# Side-chain replacements in a minibinder against TsaE

An exposed β-strand next to a hydrophobic surface poses a mixed chemical problem: a binder has to satisfy polar backbone groups while covering nonpolar side chains close by. The site examined here, on the tRNA threonylcarbamoyladenosine biosynthesis protein TsaE from Nitrospirota, combined such a strand with neighbouring helices and a long C-terminal loop. All structures and effects described came from a prediction model rather than from measurement, and real binding may differ.

Target sequence: MVSHSTADTERLGHMIGNGLQGGEVFALYGEVGTGKTALIRGLAAGLGAGPRTVSSPTFVLIHEYQGRLPLAHADLYRLDSAQSLPHLGLEEYFDGRTVVAVEWAERAGNELPLDRVDIRFSHQSPTERTIMITTTGLRAHEALTRIFGHAIQLQCGKLSPAPASPQRGNAPA

Starting binder, 81 residues: NSFGGAEYIYSFIIVREDGSYFDLEIYAPKLDLKELTAFGLALMAAFPDAIEVRLRIYRPSADGDDDDDLELLRELVLKRR

Structure prediction before any mutation:
């Protein structure tokens, strides 16, 4: 039996990682085993984070990786409450240069930057998975657009183009 | 503020040879056709076993109840050749 869901999620993470410019914040939500960590492995791979990634975390719940950009992975599963978040030092990583990925982001309450990318993982059935990406703030929206545009630059272009009819504006009726 | 009120849901459905599929939903401000095509092509490249990627564009439910189910506004299909 081959699990496609982990590989799929890692591939998405790799694509996203290739397009990062630094300072992006990702907040990940979903039940245990839905792919949050697989996405972060993909991000690290897309950044080229290799064996010289620092093995000693600066903070108990934060793991640091170094590739083309620095990546901080915070896993908040064991966080007792959002009031404990300042003791983790996570705010030190919101520096406009470090890519920050937060697992179990609901544990942070309102302590994460408003300008961020939220990624929610769910299963609809054994053969059906949904990953929902929401951007808040202009910088996060521009990052999403740039990430997917950059991926085209790096990938093979053997795909059929979409039809030429443009989508009508913000209120397409 | 991409997801207040008048924004869109962009569903990219990656359909694979074995009949399985993967749905990536992006809640974002409006994206033009060039951006949407780039998203679909990037997904196709990232999933080499995909036979097609379908983009469905919906108006999100403002109140979140079922009497205002998502309205499909447009569908675009990219196929692997």
């Amino acid at each position: 039996m081959v699990s496609h869901s982990t590989a799929d999620t890692e591939r998405l993470g790799h694509m996203i990682g290739n397009g990062l410019q630094g300072g992006e914040v990702f907040a990940l939500y979903g039940e245990v085993g839905t792919g949050k960590t697989a996405l972060i492995r993909g991000l690290a791979a897309g950044l080229g984070a290799g064996p010289r990634t620092v093995s000693s975390p600066t903070f108990v719940l934060i793991h640091e990786y170094q590739g083309r950009l620095p990546l901080a992975h915070a896993d908040l599963y064991r966080l007792d409450s959002a009031q404990s978040l300042p003791h983790l030092g996570l705010e030190e990583y919101f520096d406009g240069r470090t890519v920050v990925a937060v697992e179990w982001a609901e544990r942070a309450g309102n302590e994460l930057p408003l300008d961020r990318v939220d990624i929610r993982f769910s299963h609809q059935s054994p053969t059906e998975r949904t990953i929902m990406i929401t951007t808040t703030g202009l910088r996060a929206h521009e990052a999403l657009t740039r990430i997917f545009g950059h991926a085209i630059q790096l990938q093979c272009g053997k795909l059929s183009p979409a039809p030429a009819s443009p989508q009508r504006g913000n209120a397409p009726a | 503020n991409s997801f207040g009120g008048a924004e869109y849901i962009y569903s990219f459905i990656i359909v694979r040879e074995d009949g399985s599929y993967f749905d990536l939903e992006i809640y974002a401000p409006k994206l033009d056709l060039k951006e949407l095509t780039a998203f679909g092509l990037a997904l196709m490249a990232a999933f080499p076993d995909a036979i097609e990627v379908r983009l469905r564009i919906y108006r999100p439910s403002a109140d979140g109840d079922d009497d205002d189910d998502l309205e499909l506004l447009r569908e675009l299909v990219l196929k692997r050749r």

In the starting model, the binder's second strand paired with the target strand along R129, I131 and I133. The binder's helix lay against target M15, F148 and I152, and binder R16 formed a salt bridge with target D8. A script chose the replacements, and each candidate was built on the running best and compared with it.

## The paired strand and its surroundings

The first candidate combined E7→F with S20→Q and was predicted to bind more weakly than the starting design. Position 7, in the binder's first strand, had no lasting target contact as either residue. On the second strand, S20 had only grazed target T127, whereas the longer glutamine packed against it and hydrogen-bonded to R129. The pose shifted, bringing binder D49 near the like-charged target D8. That repulsion may have offset the new contacts, but neither replacement could be blamed separately, and both were dropped.

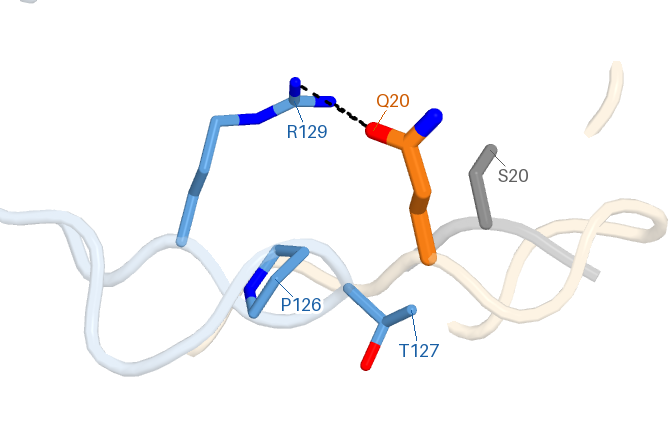
S20→Q near target P126, T127 and R129, with the old side chain in gray, the new one in orange and target residues in blue. Each close-up shows one of several predicted models, with close polar atoms joined by dashes; the text counts only contacts that most of the models share.

F3→Y together with R59→V left predicted affinity about unchanged. Binder F3, in a loop, had brushed target T134 and T135, and the tyrosine made no steady contact. Position 59, in the third strand, was out of regular contact before and after. Neither position appeared to contribute much, and the starting design was retained.

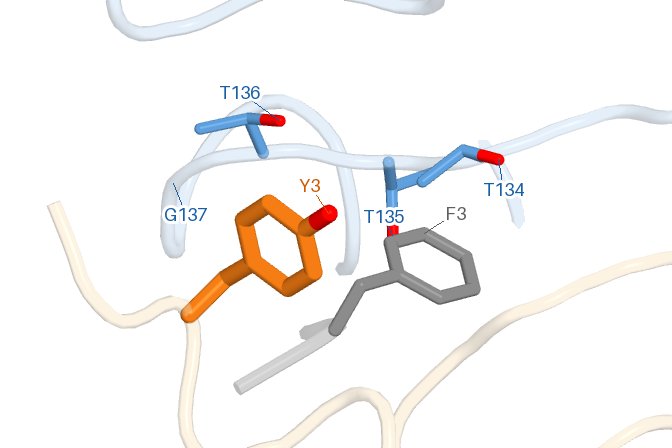
F3→Y near target T134, T135, T136 and G137, with the old binder superimposed on the new pose.

E25→P, within the paired strand, was predicted to weaken binding. Proline still packed against target T130 and M132 and kept the backbone hydrogen bond to I133, but the bond to I131 disappeared. Proline has no amide hydrogen to donate, so interrupted strand pairing was the likely cause. Binder Y21 also lost its hydrogen bond to target E128, while binder I26 gained packing on I133.

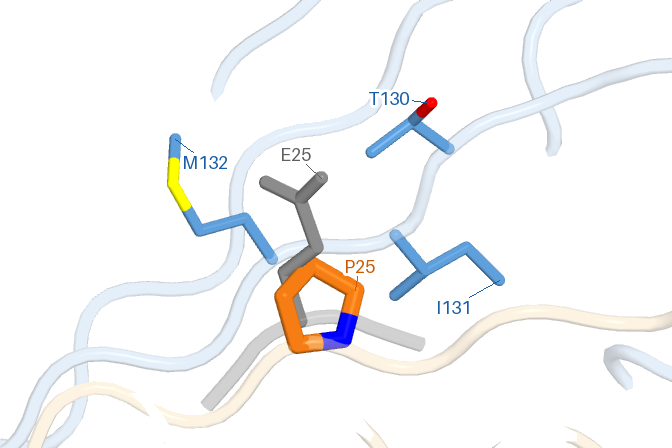
E25→P beside target T130, I131 and M132.

Y21→K was predicted to be tolerated, without an advantage that would carry it forward. The tyrosine, on the second strand, had packed against target E128 and hydrogen-bonded to it. In a shifted pose, lysine kept the packing and made backbone hydrogen bonds with T127 and R129 instead, and the binder's helix picked up contacts with target I152 and Q155. These gains may have balanced the lost bond.

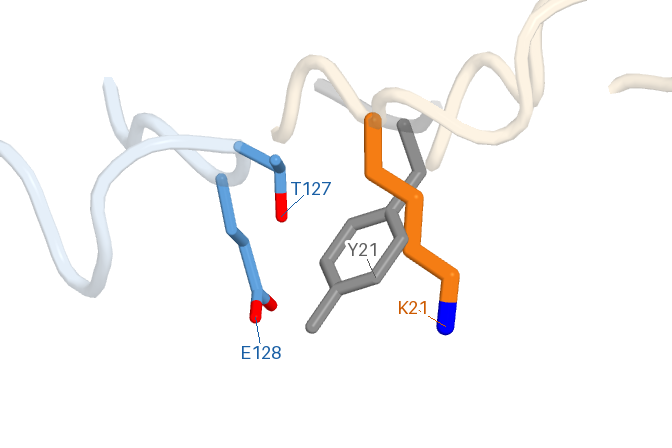
Y21→K beside target T127 and E128.

The charge reversal E25→K made little difference to predicted affinity and was not kept. Although the pose moved, lysine reproduced the glutamate's packing on target T130 and M132 and its backbone bonds to I131 and I133. Both residues have a flexible aliphatic stem, which suggested that the stem and backbone mattered more here than the terminal charge.

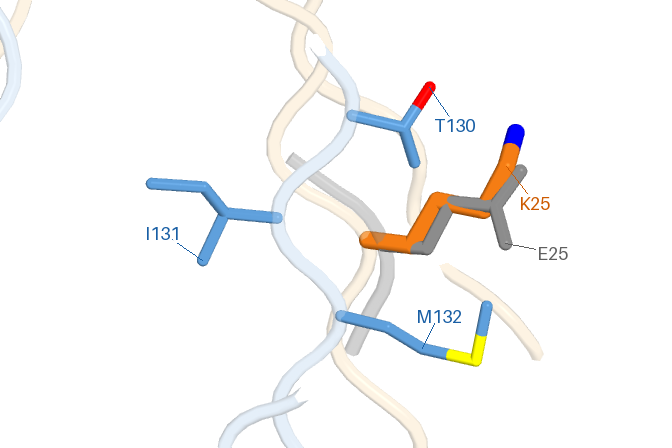
E25→K beside target T130, I131 and M132.

## The helix and the strand positions facing the target

With A42→N, in the binder's helix, predicted affinity rose greatly. Alanine had made only glancing contact with target M15, F148, A151 and I152. Asparagine packed against M15, F148, H150 and I152 and hydrogen-bonded to the backbone of F148 and H150, where a target helix gives way to the loop. Backbone groups at helix ends often lack partners, and a short amide side chain is well suited to supply them, which plausibly explained the gain. As the pose adjusted, binder F22 and F47 reached target L12 and binder F39 reached G149, although F22 left R129. This candidate became the running best.

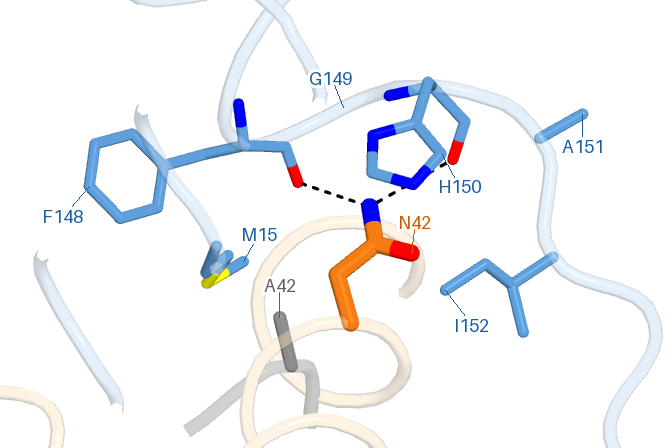
A42→N among target M15, F148, G149, H150, A151 and I152.

R16→I, in the first strand, was expected to hurt binding. Arginine had formed a salt bridge with target D8, despite lying near the positive R11, whereas isoleucine scarcely reached D8 and could not pair with its charge. The pose shifted, and binder N42 lost its packing on target F148 and I152. The salt bridge thus seemed to outweigh the nearby repulsion, and arginine stayed.

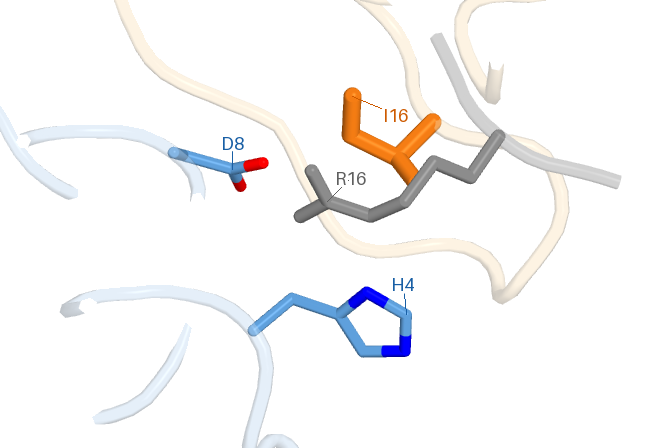
R16→I near target H4 and D8.

Predicted affinity fell sharply when F3→D was combined with N42→K. Position 3 had no stable contact as either residue. Lysine at 42 kept only the packing on target M15, giving up the backbone hydrogen bonds and the contacts with F148, H150 and I152. In the altered pose, binder L24 also left F148, and binder F39 left T145 and G149. The contacts pointed to the long, charged lysine as a poor substitute for the compact amide, although it was not tested alone.

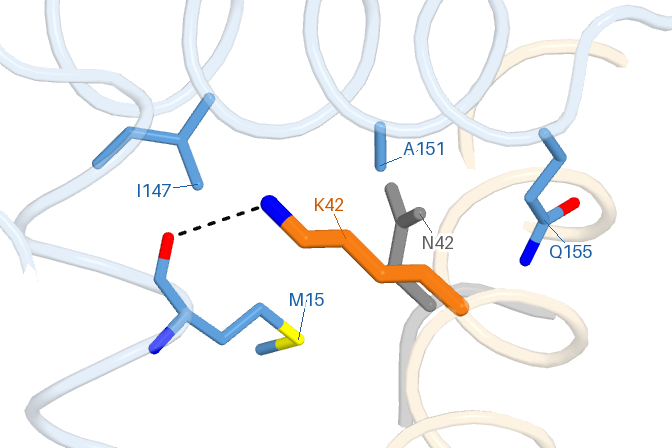
N42→K near target M15, I147, A151 and Q155, with the old binder superimposed on the new pose.

E25→Y was predicted to be damaging. Tyrosine retained the packing on target T130 and M132 and the backbone bonds to I131 and I133, so its own contacts did not explain the result. The losses lay elsewhere in a shifted pose: binder F47 left target L12, and binder E75 and L76 lost contacts with A162 and S160 in the target's loop. A rigid ring may have been harder to accommodate than glutamate or lysine.

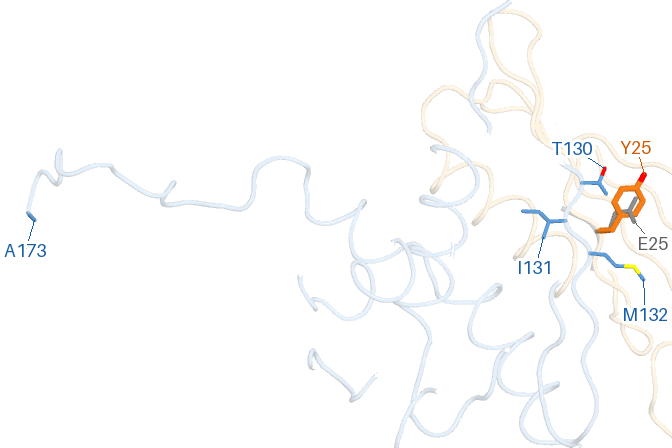
E25→Y near target T130, I131, M132 and A173.

## The nonpolar face and its borders

L24→Y was predicted to weaken binding severely. From the second strand, leucine had packed among target L12, I131, I133 and F148, a wholly hydrophobic group spanning the strand and helices. With tyrosine, the model could not place the binder with confidence, so no new contacts could be assigned. The larger ring and its polar hydroxyl probably did not fit this pocket.

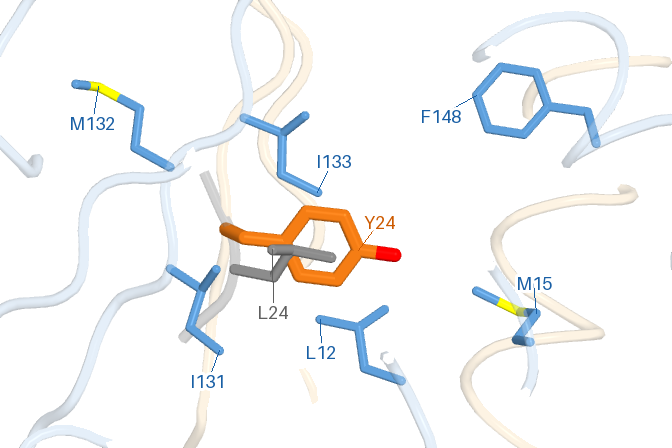
L24→Y among target L12, M15, I131, M132, I133 and F148.

The candidate carrying F22→L was predicted to bind more weakly. Phenylalanine, on the same face of the strand as L24, had covered target D8, L12 and I131. Leucine kept I131 and touched R129 but no longer reached D8 or L12, and binder N42 lost its packing on F148. Although leucine was also hydrophobic, it seemed too small to bridge the target's strand and first helix.

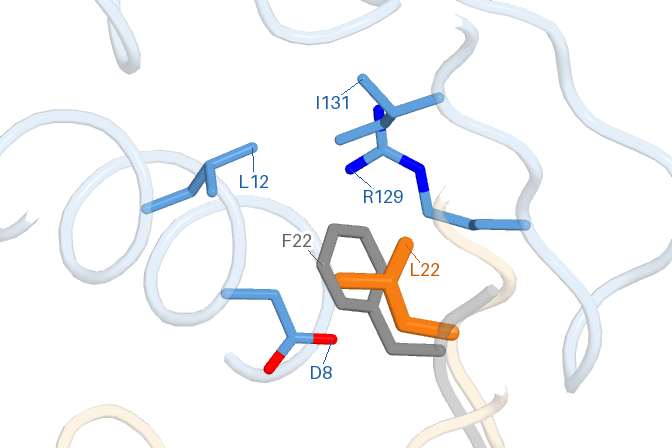
F22→L among target D8, L12, R129 and I131.

The helix replacements T37→V and L41→R together produced a large fall in predicted affinity. T37 had lightly touched target G157, K158 and L159, and L41 had packed on L154, but neither new residue held a contact. The pose shifted, and binder N42 lost its packing on F148 and its hydrogen bond to the H150 backbone. Placing a charge where leucine had met leucine was a plausible cause, though the valine's share could not be separated.

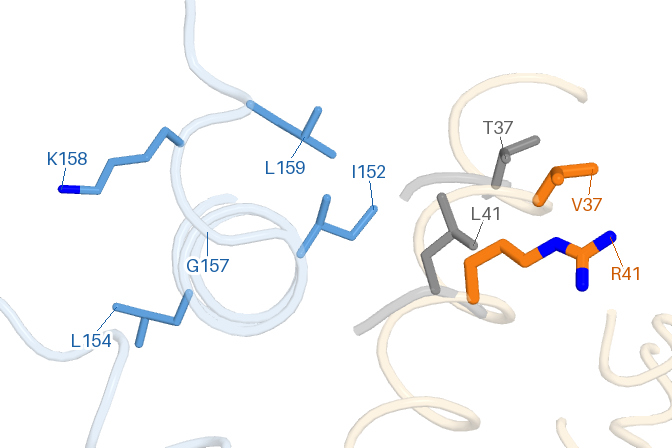
L41→R and T37→V near target I152, L154, G157, K158 and L159.

L36→E, also in the helix, was expected to hurt binding badly. Leucine had only skimmed target L159, and glutamate made no lasting contact, a local change too small to account for the outcome. However, the pose moved, binder L76 left L159, and binder E75 lost its packing and backbone bond with A162. The carboxylate may have disturbed the nonpolar surface on which the target's loop rested.

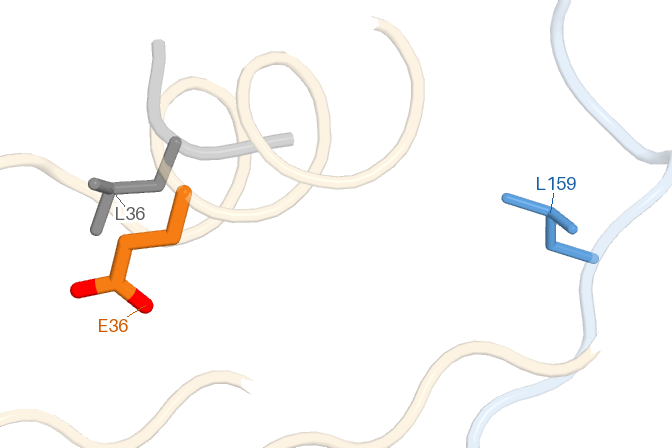
L36→E near target L159.

D23→S combined with F39→Y was predicted to strengthen binding. In the paired strand, D23 had made backbone hydrogen bonds with target R129 and I131, whereas serine instead hydrogen-bonded to the backbone of R129 alone. In the helix, tyrosine kept the phenylalanine's packing on F148 and G149, gave up T145 and added a backbone hydrogen bond with F148. Binder N42 gained a further bond to H150, and binder L41 and M44 gained packing on I152 and C156, while binder F47 and V77 lost contacts with L12 and S160. A better-seated helix may have been responsible, but neither replacement could be credited alone. Both entered the running best.

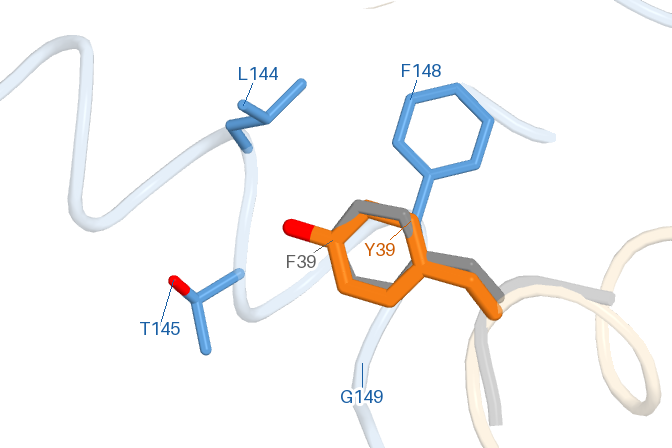
F39→Y beside target L144, T145, F148 and G149.

## The strands and the target's C-terminal loop

On this new background, E25→Y lowered predicted affinity steeply. The local packing on target T130 and M132 and the backbone bonds were again preserved, and binder S23 even gained backbone pairing with R129 and I131. In the shifted pose, however, binder Y21 lost target A171 and P172, and binder L33 lost L159. As before, the ring's cost appeared to be indirect, arising through poorer contact with the target's loop.

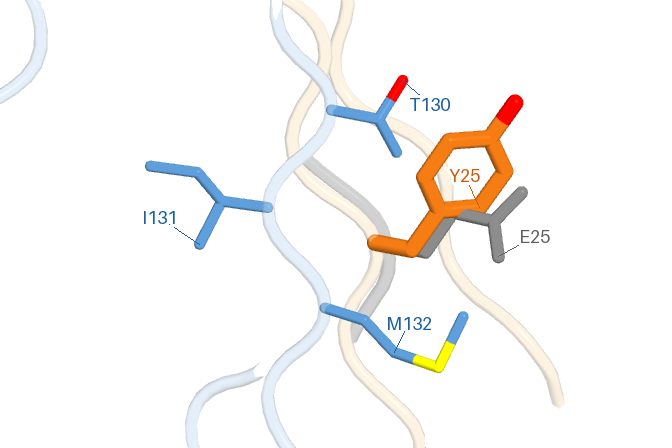
E25→Y beside target T130, I131 and M132, with the old binder superimposed on the new pose.

S23→T was predicted to be roughly neutral. Threonine, with its extra methyl group, packed on target T130 and made a backbone bond with I131 in place of the serine's bond to R129. Binder F47 regained target L12, while binder Y21 lost P172. Either small hydroxyl residue appeared to suit the position, and serine was retained.

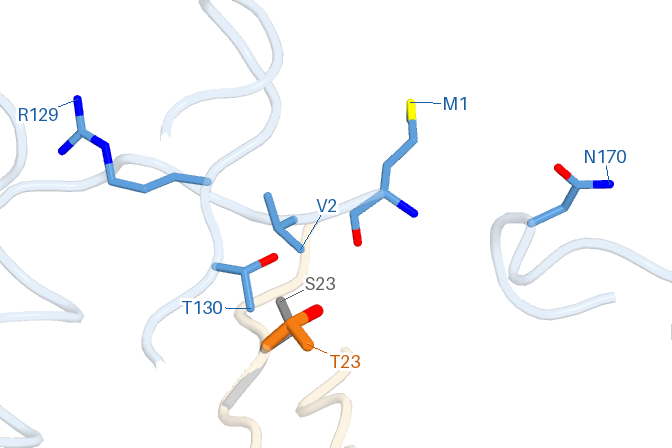
S23→T near target M1, V2, R129, T130 and N170.

The pair I13→N and V15→T, in the first strand, was predicted to be highly damaging. I13 had packed on target N170 and P172, and V15 on P172, but the polar substitutes held neither residue. As the pose changed, binder Y21 also lost A171 and P172, and binder F22 lost L12. The original side chains probably offered a nonpolar surface for the target's proline and may also have stabilized the binder's own sheet. Their separate contributions remained unknown.

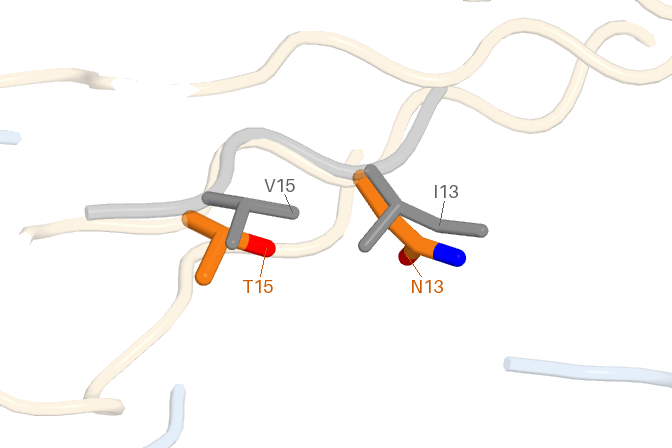
I13→N and V15→T, with the old binder superimposed on the new pose and no target residue close enough to be drawn.

A candidate joining E25→Y with L76→M was predicted to bind far more weakly. Tyrosine once more kept the strand contacts of glutamate. In the fourth strand, L76 had packed on target L159 and S160, whereas methionine made no steady contact. The pose shifted, and binder Y21, F22 and L33 lost target A171, L12 and L159, respectively. Because E25→Y alone had already caused a large predicted loss on this background, the effect of methionine could not be judged.

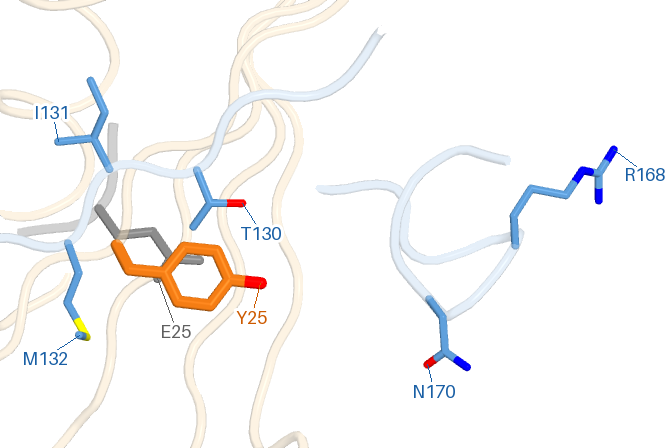
E25→Y near target T130, I131, M132, R168 and N170.

## The interface as a whole

The best design overall carried D23→S, F39→Y and A42→N. It was predicted to bind far more tightly than the starting design, and its interface was modelled with confidence.

Final binder: NSFGGAEYIYSFIIVREDGSYFSLEIYAPKLDLKELTAYGLNLMAAFPDAIEVRLRIYRPSADGDDDDDLELLRELVLKRR

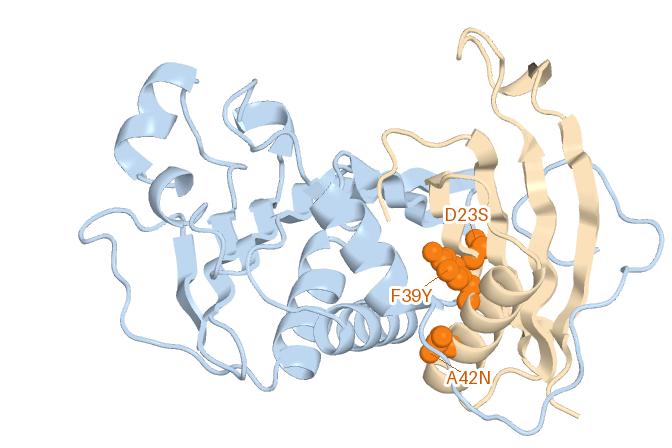
The final complex, with the target in pale blue, the binder in pale orange and the side chains that differ from the start shown as orange spheres.

Against this target, the predictions favored a binder strand paired with I131 and I133, with leucine at binder position 24 and phenylalanine at 22 covering the hydrophobic surface around target L12. Tyrosine at 24 and leucine at 22 were disfavored. Position 25 accepted a flexible side chain of either charge, but neither proline nor tyrosine, and serine or threonine served at 23. Arginine at 16 was preferred to isoleucine opposite target D8.

In the helix, the predictions most clearly favored asparagine at 42, a compact amide able to bond to the backbone of target F148 and H150. Tyrosine at 39 was favored alongside it, though tested only together with serine at 23. The target's C-terminal loop appeared to need nonpolar partners at binder positions 13, 15, 36 and 41, although only 36 was tested singly. The predictions argued against polar or charged residues on that surface, and against changes that kept their own contacts while shifting the binder away from others.